# A helical minibinder for a YbaB/EbfC protein

The target is a YbaB/EbfC family nucleoid-associated protein from Actinoallomurus, possibly just one domain of it. Its binding site is spread over helices and a short loop, where nonpolar side chains lie among charged ones.

Target sequence: MTMPDPEDPSAPHLDAGMRRILTDFESEMEPLRALRQEMAELRGKGEAAGGQVTVEVTAAGVLTGVEFGPRALRLDRQALSAAILEASGKAVEDATTRLAELMGEGMAPFIEEADRFLDGLA

Starting binder: SRIFLYKITKKVIDILLERHDQVKEPFEDLIDKSDDDDDDVDDALEEALEMMMMLKKEMKEVMKIIQKLL

Computed backbone of the complex, before any changes:
Amino acid sequence: MTMPDPEDPSAPHLDAGMRRILTDFESEMEPLRALRQEMAELRGKGEAAGGQVTVEVTAAGVLTGVEFGPRALRLDRQALSAAILEASGKAVEDATTRLAELMGEGMAPFIEEADRFLDGLA
Amino acid sequence: SRIFLYKITKKVIDILLERHDQVKEPFEDLIDKSDDDDDDVDDALEEALEMMMMLKKEMKEVMKIIQKLL
């Protein structure tokens, strides 16, 4: 898109052309904002001890929850600790898989739209 | 390593969105002032447009690099 000629009385006002560029600039960021929100909401889950221990983590691997089933506390302390570690490792693995899928799907639209914008300005 | 990639990617996205807002807000203000036919405002608009173009090129290249690391 070329800049309007400000000395042509029939040309659109410069404000209209610039507002369109601003709108395009803003709309191009929507996939990136969506990706950021989805990454922040992403959780991985893992279980151990036959489902009696369940762990939830963020995309960064930070624990957000530990759930015990009805028979989880029948485990001795060492077995319960081991189950929590096992479930945590699986939760991190799940979060990593989901993150890779999310990022693979989420970046392509942003890159394609940025290519169109930059090509249109050249 | 995988947690490190997440932290880098999140930080990069946060920075890009913050820089986008930092360029957008002055540009909006300058558009409103351009109706006054002020040459200094028009020069500032051209400079802001160049900054938007540079930012989009940088954002595209950074996101391509991150996508390849996946």

The binder has 70 residues, and both of its helices meet the target. Each mutant is made from the running best and compared with it, and every replacement is in the binder. All structures and binding effects described here are computed, and none has been tested by experiment.

## The binder's loop and the flanking helices

Histidine in place of Asp35 is predicted to be neutral. Neither side chain keeps steady contact with the target from this loop position, which probably explains the indifference. The starting design remains the running best.

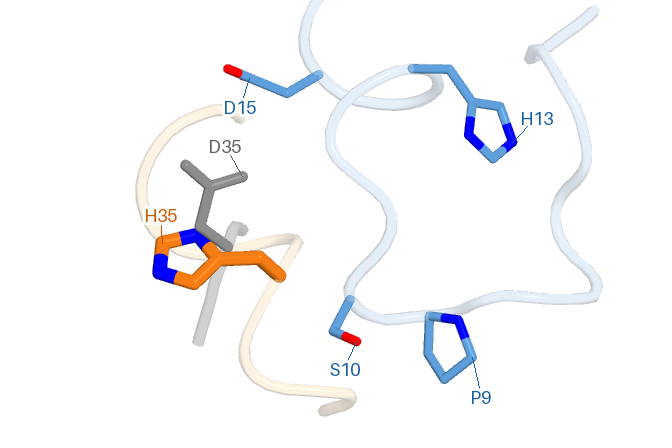
Histidine in place of binder Asp35 near target His13 and Asp15, with the old side chain gray, the new one orange and target residues blue. In every panel, a dashed line is a polar contact in that particular model; the discussion ignores those that don't recur across predictions.

With lysine in place of Phe27, predicted binding is weaker. In the first helix, the phenylalanine rests against target Leu22, whereas the mutant cannot be placed on the target with confidence. A charged side chain is probably a poor partner for that leucine.

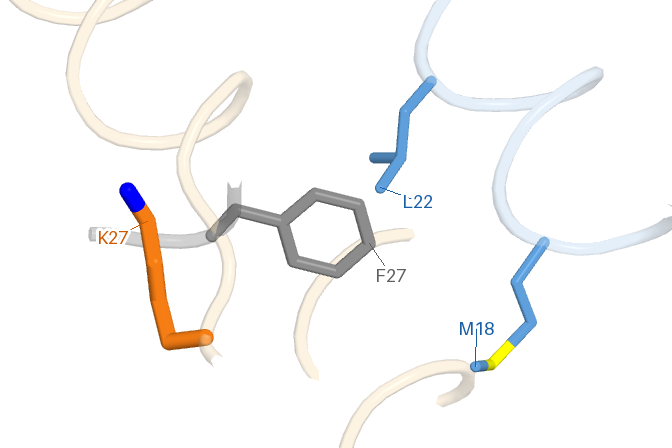
Lysine in place of binder Phe27, with target Met18 and Leu22.

Leucine in place of Lys60, in the second helix, is predicted to be beneficial. The lysine forms a salt bridge with target Asp115, while leucine lies against target Phe110, Glu113, Ala114 and Phe117. Binder Lys56 also gains a salt bridge with target Glu113, and binder Met53 reaches target Phe117. Covering this largely nonpolar patch seems worth more than the original ion pair. The mutant becomes the running best.

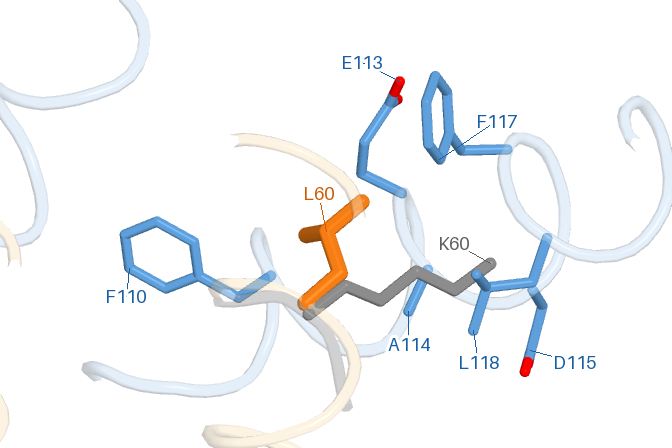
Leucine in place of binder Lys60, with target Phe110, Glu113, Ala114, Asp115 and Phe117.

Proline in place of Val23, glutamate in place of Asp35 and histidine in place of Ile66 are together predicted to be highly deleterious. Val23 ordinarily touches target Phe25, and Ile66 meets target Met107, but this mutant yields no reliable complex. Proline may distort the first helix, and histidine adds polarity beside a methionine, although their effects cannot be separated.

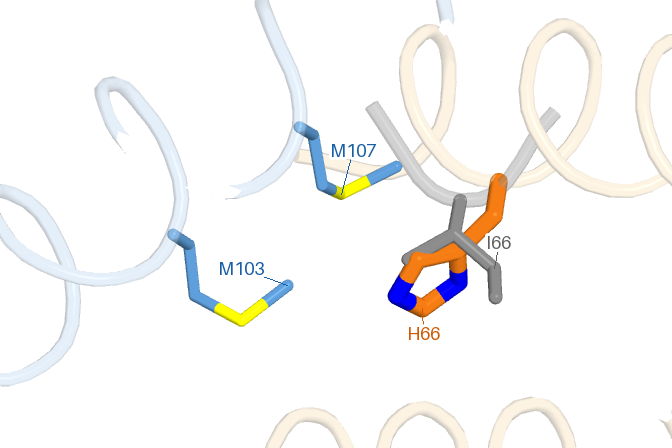
Histidine in place of binder Ile66, with target Met103 and Met107.

## The middle of the interface

For alanine in place of Arg2, methionine in place of Leu17 and valine in place of Phe27, predicted binding is weaker. Alanine still touches target Thr96. Methionine, however, loses target Leu32, and valine keeps target Leu22 but loses Met18, which Phe27 reaches in the running best. Binder Asp32 also loses its salt bridge with target Arg19. Any of these losses could contribute.

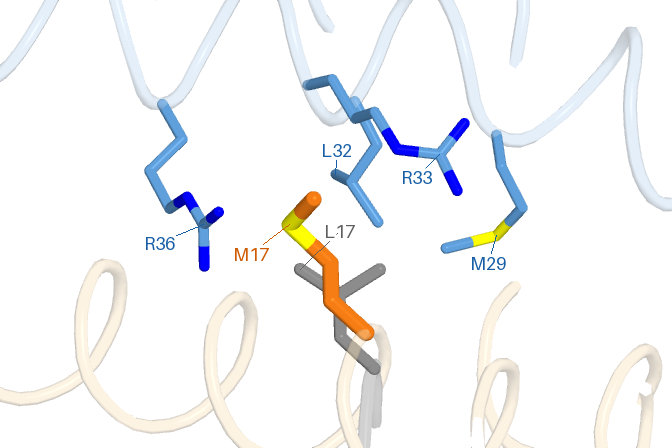
Methionine in place of binder Leu17, with target Met29, Leu32, Arg33 and Arg36.

Tryptophan in place of Asp14 is predicted to be harmful. The aspartate, in the first helix, forms a salt bridge with target Arg36, which the indole ring only grazes. Binder His20 also loses a hydrogen bond to the backbone of target Phe25. Bulk appears to be no substitute for a complementary charge here.

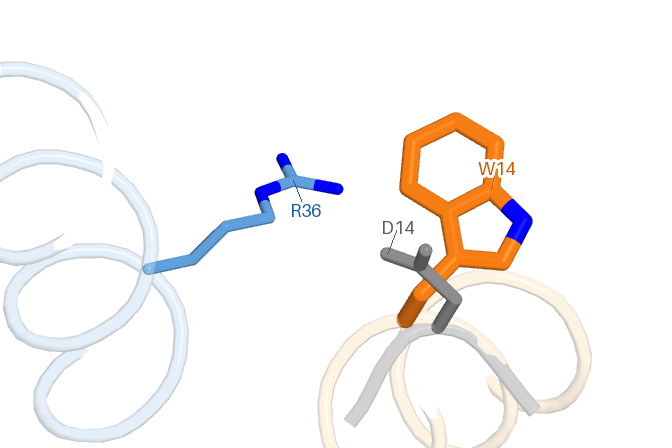
Tryptophan in place of binder Asp14, with target Arg36.

Predicted binding is also weaker with alanine in place of Met52. Both side chains reach target Phe25 from the second helix, so a change of partners does not explain the result. A methyl group may simply cover less of the ring than methionine does.

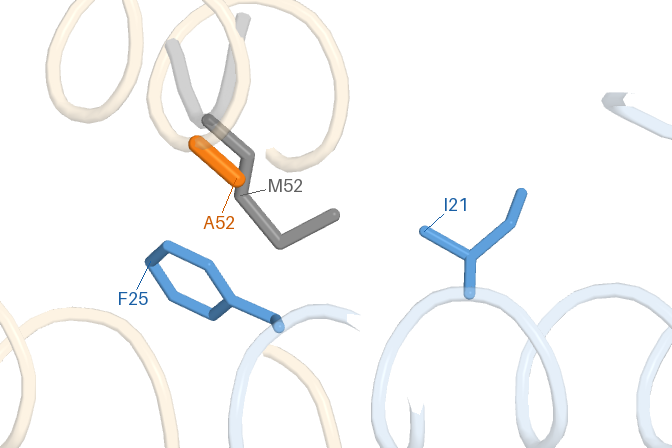
Alanine in place of binder Met52, with target Ile21 and Phe25.

Lysine in place of Leu17 is predicted to be strongly deleterious. Leucine nestles among target Met29, Leu32, Arg33 and Arg36, whereas lysine leaves the binding arrangement uncertain. Its positive charge would lie between nonpolar groups and arginines, plausibly suiting neither.

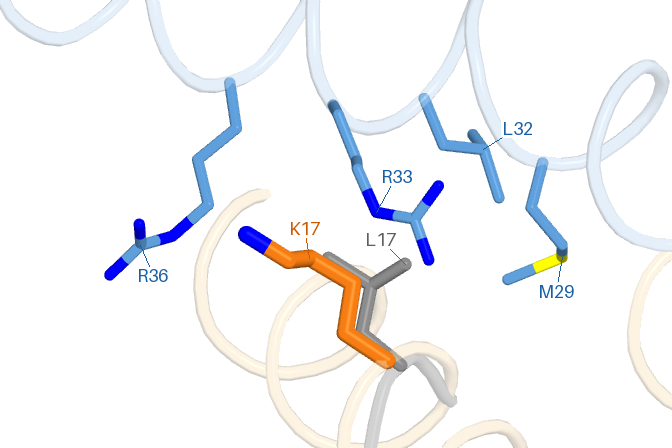
Lysine in place of binder Leu17, with target Met29, Leu32, Arg33 and Arg36.

## The ends of the first helix

With lysine in place of Tyr6, predicted binding is much weaker. The tyrosine spans target Met39 and Leu99 and the loop residues Ala59 and Ala60. No dependable complex emerges with lysine, which suggests that this uncharged surface favors a broad ring over a flexible, charged chain.

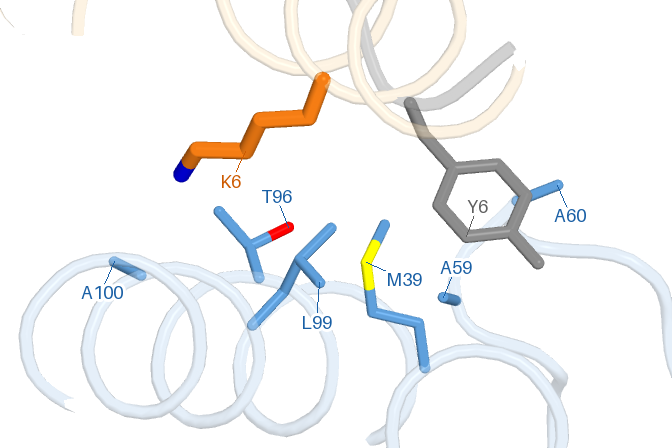
Lysine in place of binder Tyr6, with target Met39, Ala59, Ala60 and Leu99.

Combining leucine in place of Asp14, leucine in place of Phe27 and histidine in place of Glu28 is predicted to be very harmful. The mutant's position on the target is unresolved. It removes the charge that pairs with target Arg36 and alters side chains that meet target Met18 and Leu22, so no single cause can be assigned.

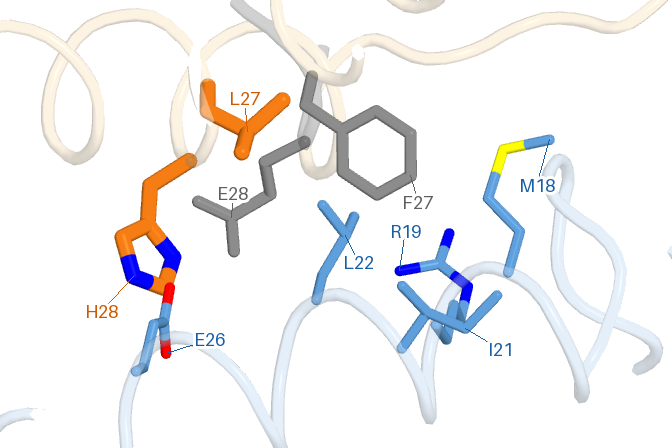
Histidine in place of binder Glu28 and leucine in place of binder Phe27, with target Met18, Arg19, Ile21, Leu22 and Glu26.

Phenylalanine in place of Arg2 is predicted to be helpful. Arginine touches only target Thr96, while the ring extends to target Leu99 as well. Binder Leu5 gains contact with target Met103, although binder Ile3 loses target Ala60. Better nonpolar coverage at the helix tip is the likely benefit, and this mutant is now the running best.

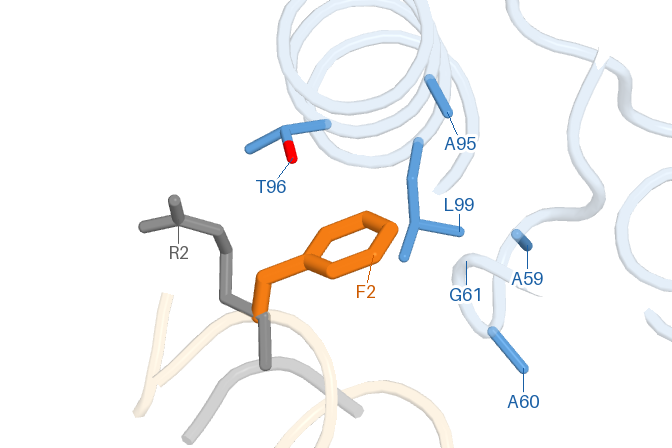
Phenylalanine in place of binder Arg2, with target Ala59, Ala95, Thr96 and Leu99.

Aspartate in place of Phe2, phenylalanine in place of Leu45 and tryptophan in place of Lys57 give weaker predicted binding. Aspartate keeps target Thr96 but loses Leu99. In the second helix, Phe45 adds target Leu14 to an existing contact with target Met18, and Trp57 trades target Leu118 and Leu121 for Phe117. The retreat from these leucines may matter, but no replacement is isolated.

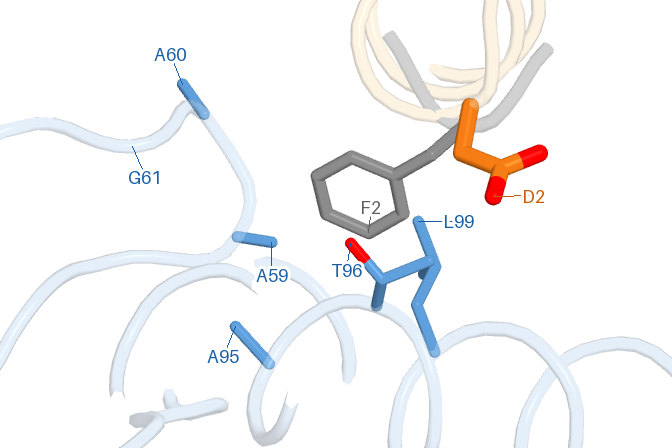
Aspartate in place of binder Phe2, with target Ala59, Ala95, Thr96 and Leu99.

## Beside the target's charged residues

Phenylalanine in place of Leu17 is predicted to be markedly deleterious. The ring meets the same target residues, Met29, Leu32, Arg33 and Arg36, but its neighbors suffer. Binder Ile13 loses target Leu35, binder Leu16 loses target Leu32, and binder Asp21 loses a salt bridge with target Arg33. Despite new contacts from the second helix, the larger side chain seems to disturb a close fit.

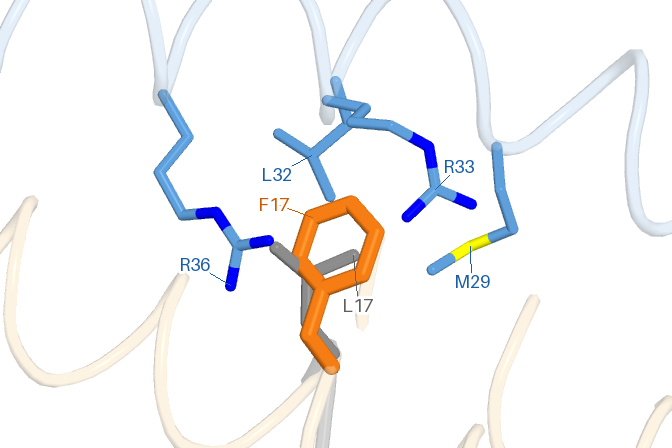
Phenylalanine in place of binder Leu17, with target Met29, Leu32, Arg33 and Arg36.

Glutamine in place of Asp35 is predicted to be harmless. It just brushes target Asp15, where the aspartate has no lasting partner. As with histidine, this loop position seems to contribute little, and the replacement is not kept.

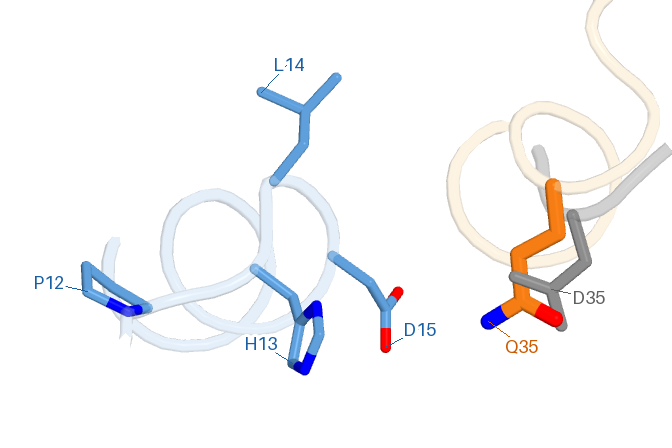
Glutamine in place of binder Asp35, with target His13, Leu14 and Asp15.

With arginine in place of Lys24, predicted binding is essentially unchanged. Both touch target Leu22 and form a salt bridge with target Glu26, and arginine also reaches target Phe25. Either long, basic side chain appears adequate, and the running best retains lysine.

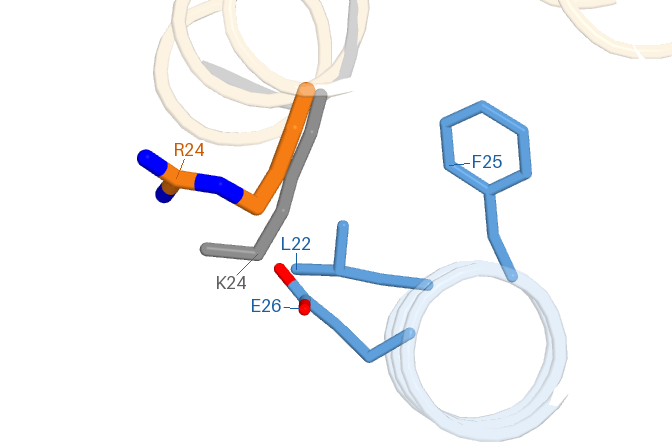
Arginine in place of binder Lys24, with target Leu22, Phe25 and Glu26.

## Contacts across both helices

For leucine in place of Phe2, phenylalanine in place of Leu45 and phenylalanine in place of Leu55, predicted binding is much stronger. Leu2 retains target Thr96 and Leu99 while adding Ala59 and Ala95. Phe45 stays against target Met18, and Phe55 extends the contact at target Phe25 to Met29. The nonpolar fit probably improves, but the credit belongs to the combination, especially as Phe45 also occurs in an unfavorable mutant. All three replacements enter the running best.

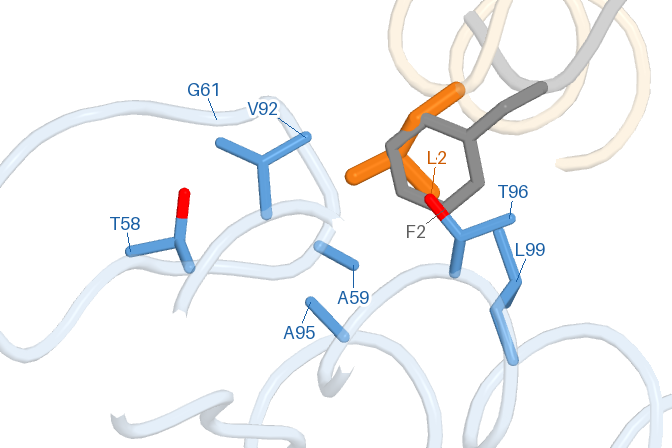
Leucine in place of binder Phe2, with target Ala59, Ala95, Thr96 and Leu99.

Lysine in place of Leu60, a reversal of the earlier replacement, is predicted to be deleterious. It restores the salt bridge with target Asp115 and touches target Ile111, but abandons target Phe110, Ala114 and Phe117. Binder Lys56 also loses its pairing with target Glu113. The preference for leucine thus holds in a second background.

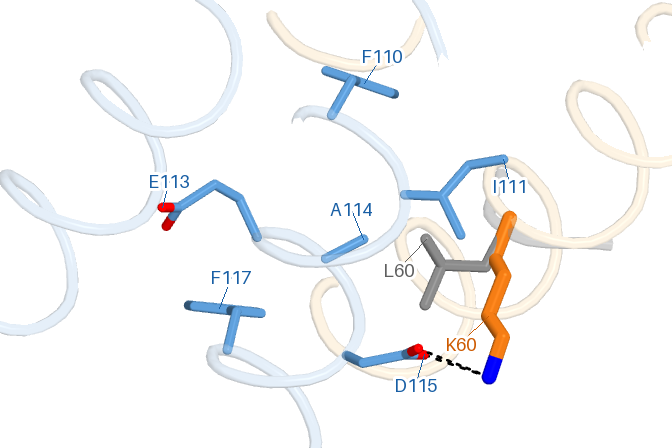
Lysine in place of binder Leu60, with target Phe110, Ile111, Ala114, Asp115 and Phe117.

Methionine in place of Lys56 leads to weaker predicted binding. It gains nonpolar contacts with target Phe25, Ala114 and Leu118, but cannot make lysine's salt bridges with target Glu28 and Glu113. Unlike position 60, this position lies between acidic partners, and charge appears to be worth more than added nonpolar contact.

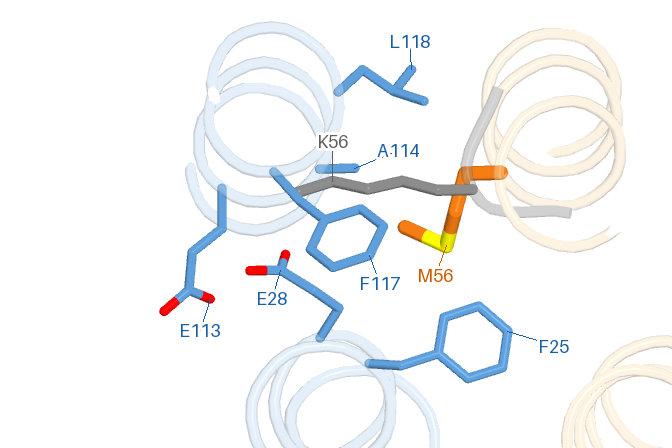
Methionine in place of binder Lys56, with target Phe25, Glu28, Glu113 and Phe117.

Together, leucine in place of Asp14, valine in place of Ile31 and valine in place of Met52 are predicted to be severely harmful. Leucine scarcely reaches target Arg36, and the salt bridge is gone. Val31 keeps target Met18 and Arg19 but loses Leu22, while Val52 still meets target Phe25. The result agrees with the single replacements at positions 14 and 52, without showing which change matters most.

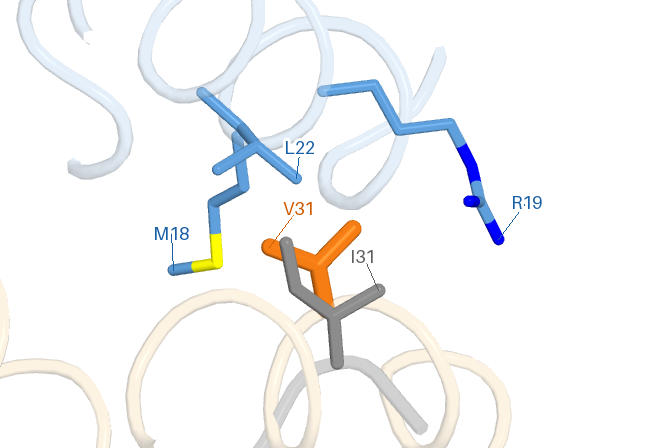
Valine in place of binder Ile31, with target Met18, Arg19 and Leu22.

## What the target favors

The best design overall carries Leu2, Phe45, Phe55 and Leu60. Its predicted binding is much stronger than that of the starting design, and its interface is modeled with confidence.

Final binder: SLIFLYKITKKVIDILLERHDQVKEPFEDLIDKSDDDDDDVDDAFEEALEMMMMFKKEMLEVMKIIQKLL

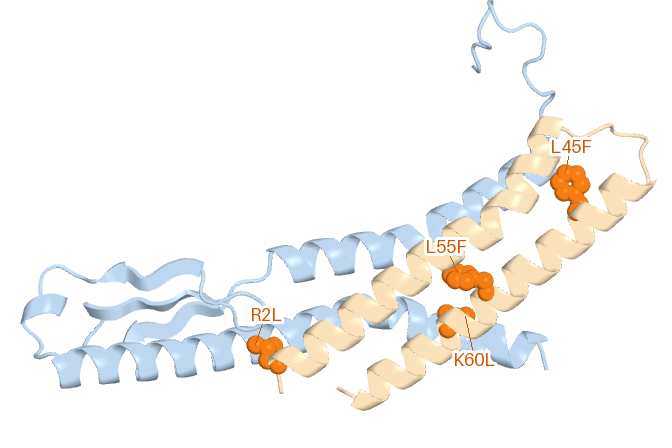
The final complex, with the target pale blue, the binder pale orange and side chains that differ from the start as orange spheres.

The predictions favor well-fitted nonpolar side chains along both binder helices. In the first, these include a hydrophobic residue at position 2 near target Leu99, Tyr6 against the target's loop, and Phe27 over target Met18 and Leu22. Position 17 favors leucine, with both positive charge and aromatic bulk strongly disfavored. In the second helix, the predictions favor Met52 at target Phe25 and Leu60 beside target Phe110 and Phe117. Phe45 and Phe55 are supported only in combination with Leu2.

Charge is favored at particular positions: binder Asp14 opposite target Arg36, and binder Lys56 between target Glu28 and Glu113. Binder position 24 accepts lysine or arginine beside target Glu26, and position 35 tolerates the polar residues tried. The predictions argue against putting lysine into the nonpolar contacts, shortening Met52, or trading the salt bridges of Asp14 and Lys56 for hydrophobic bulk.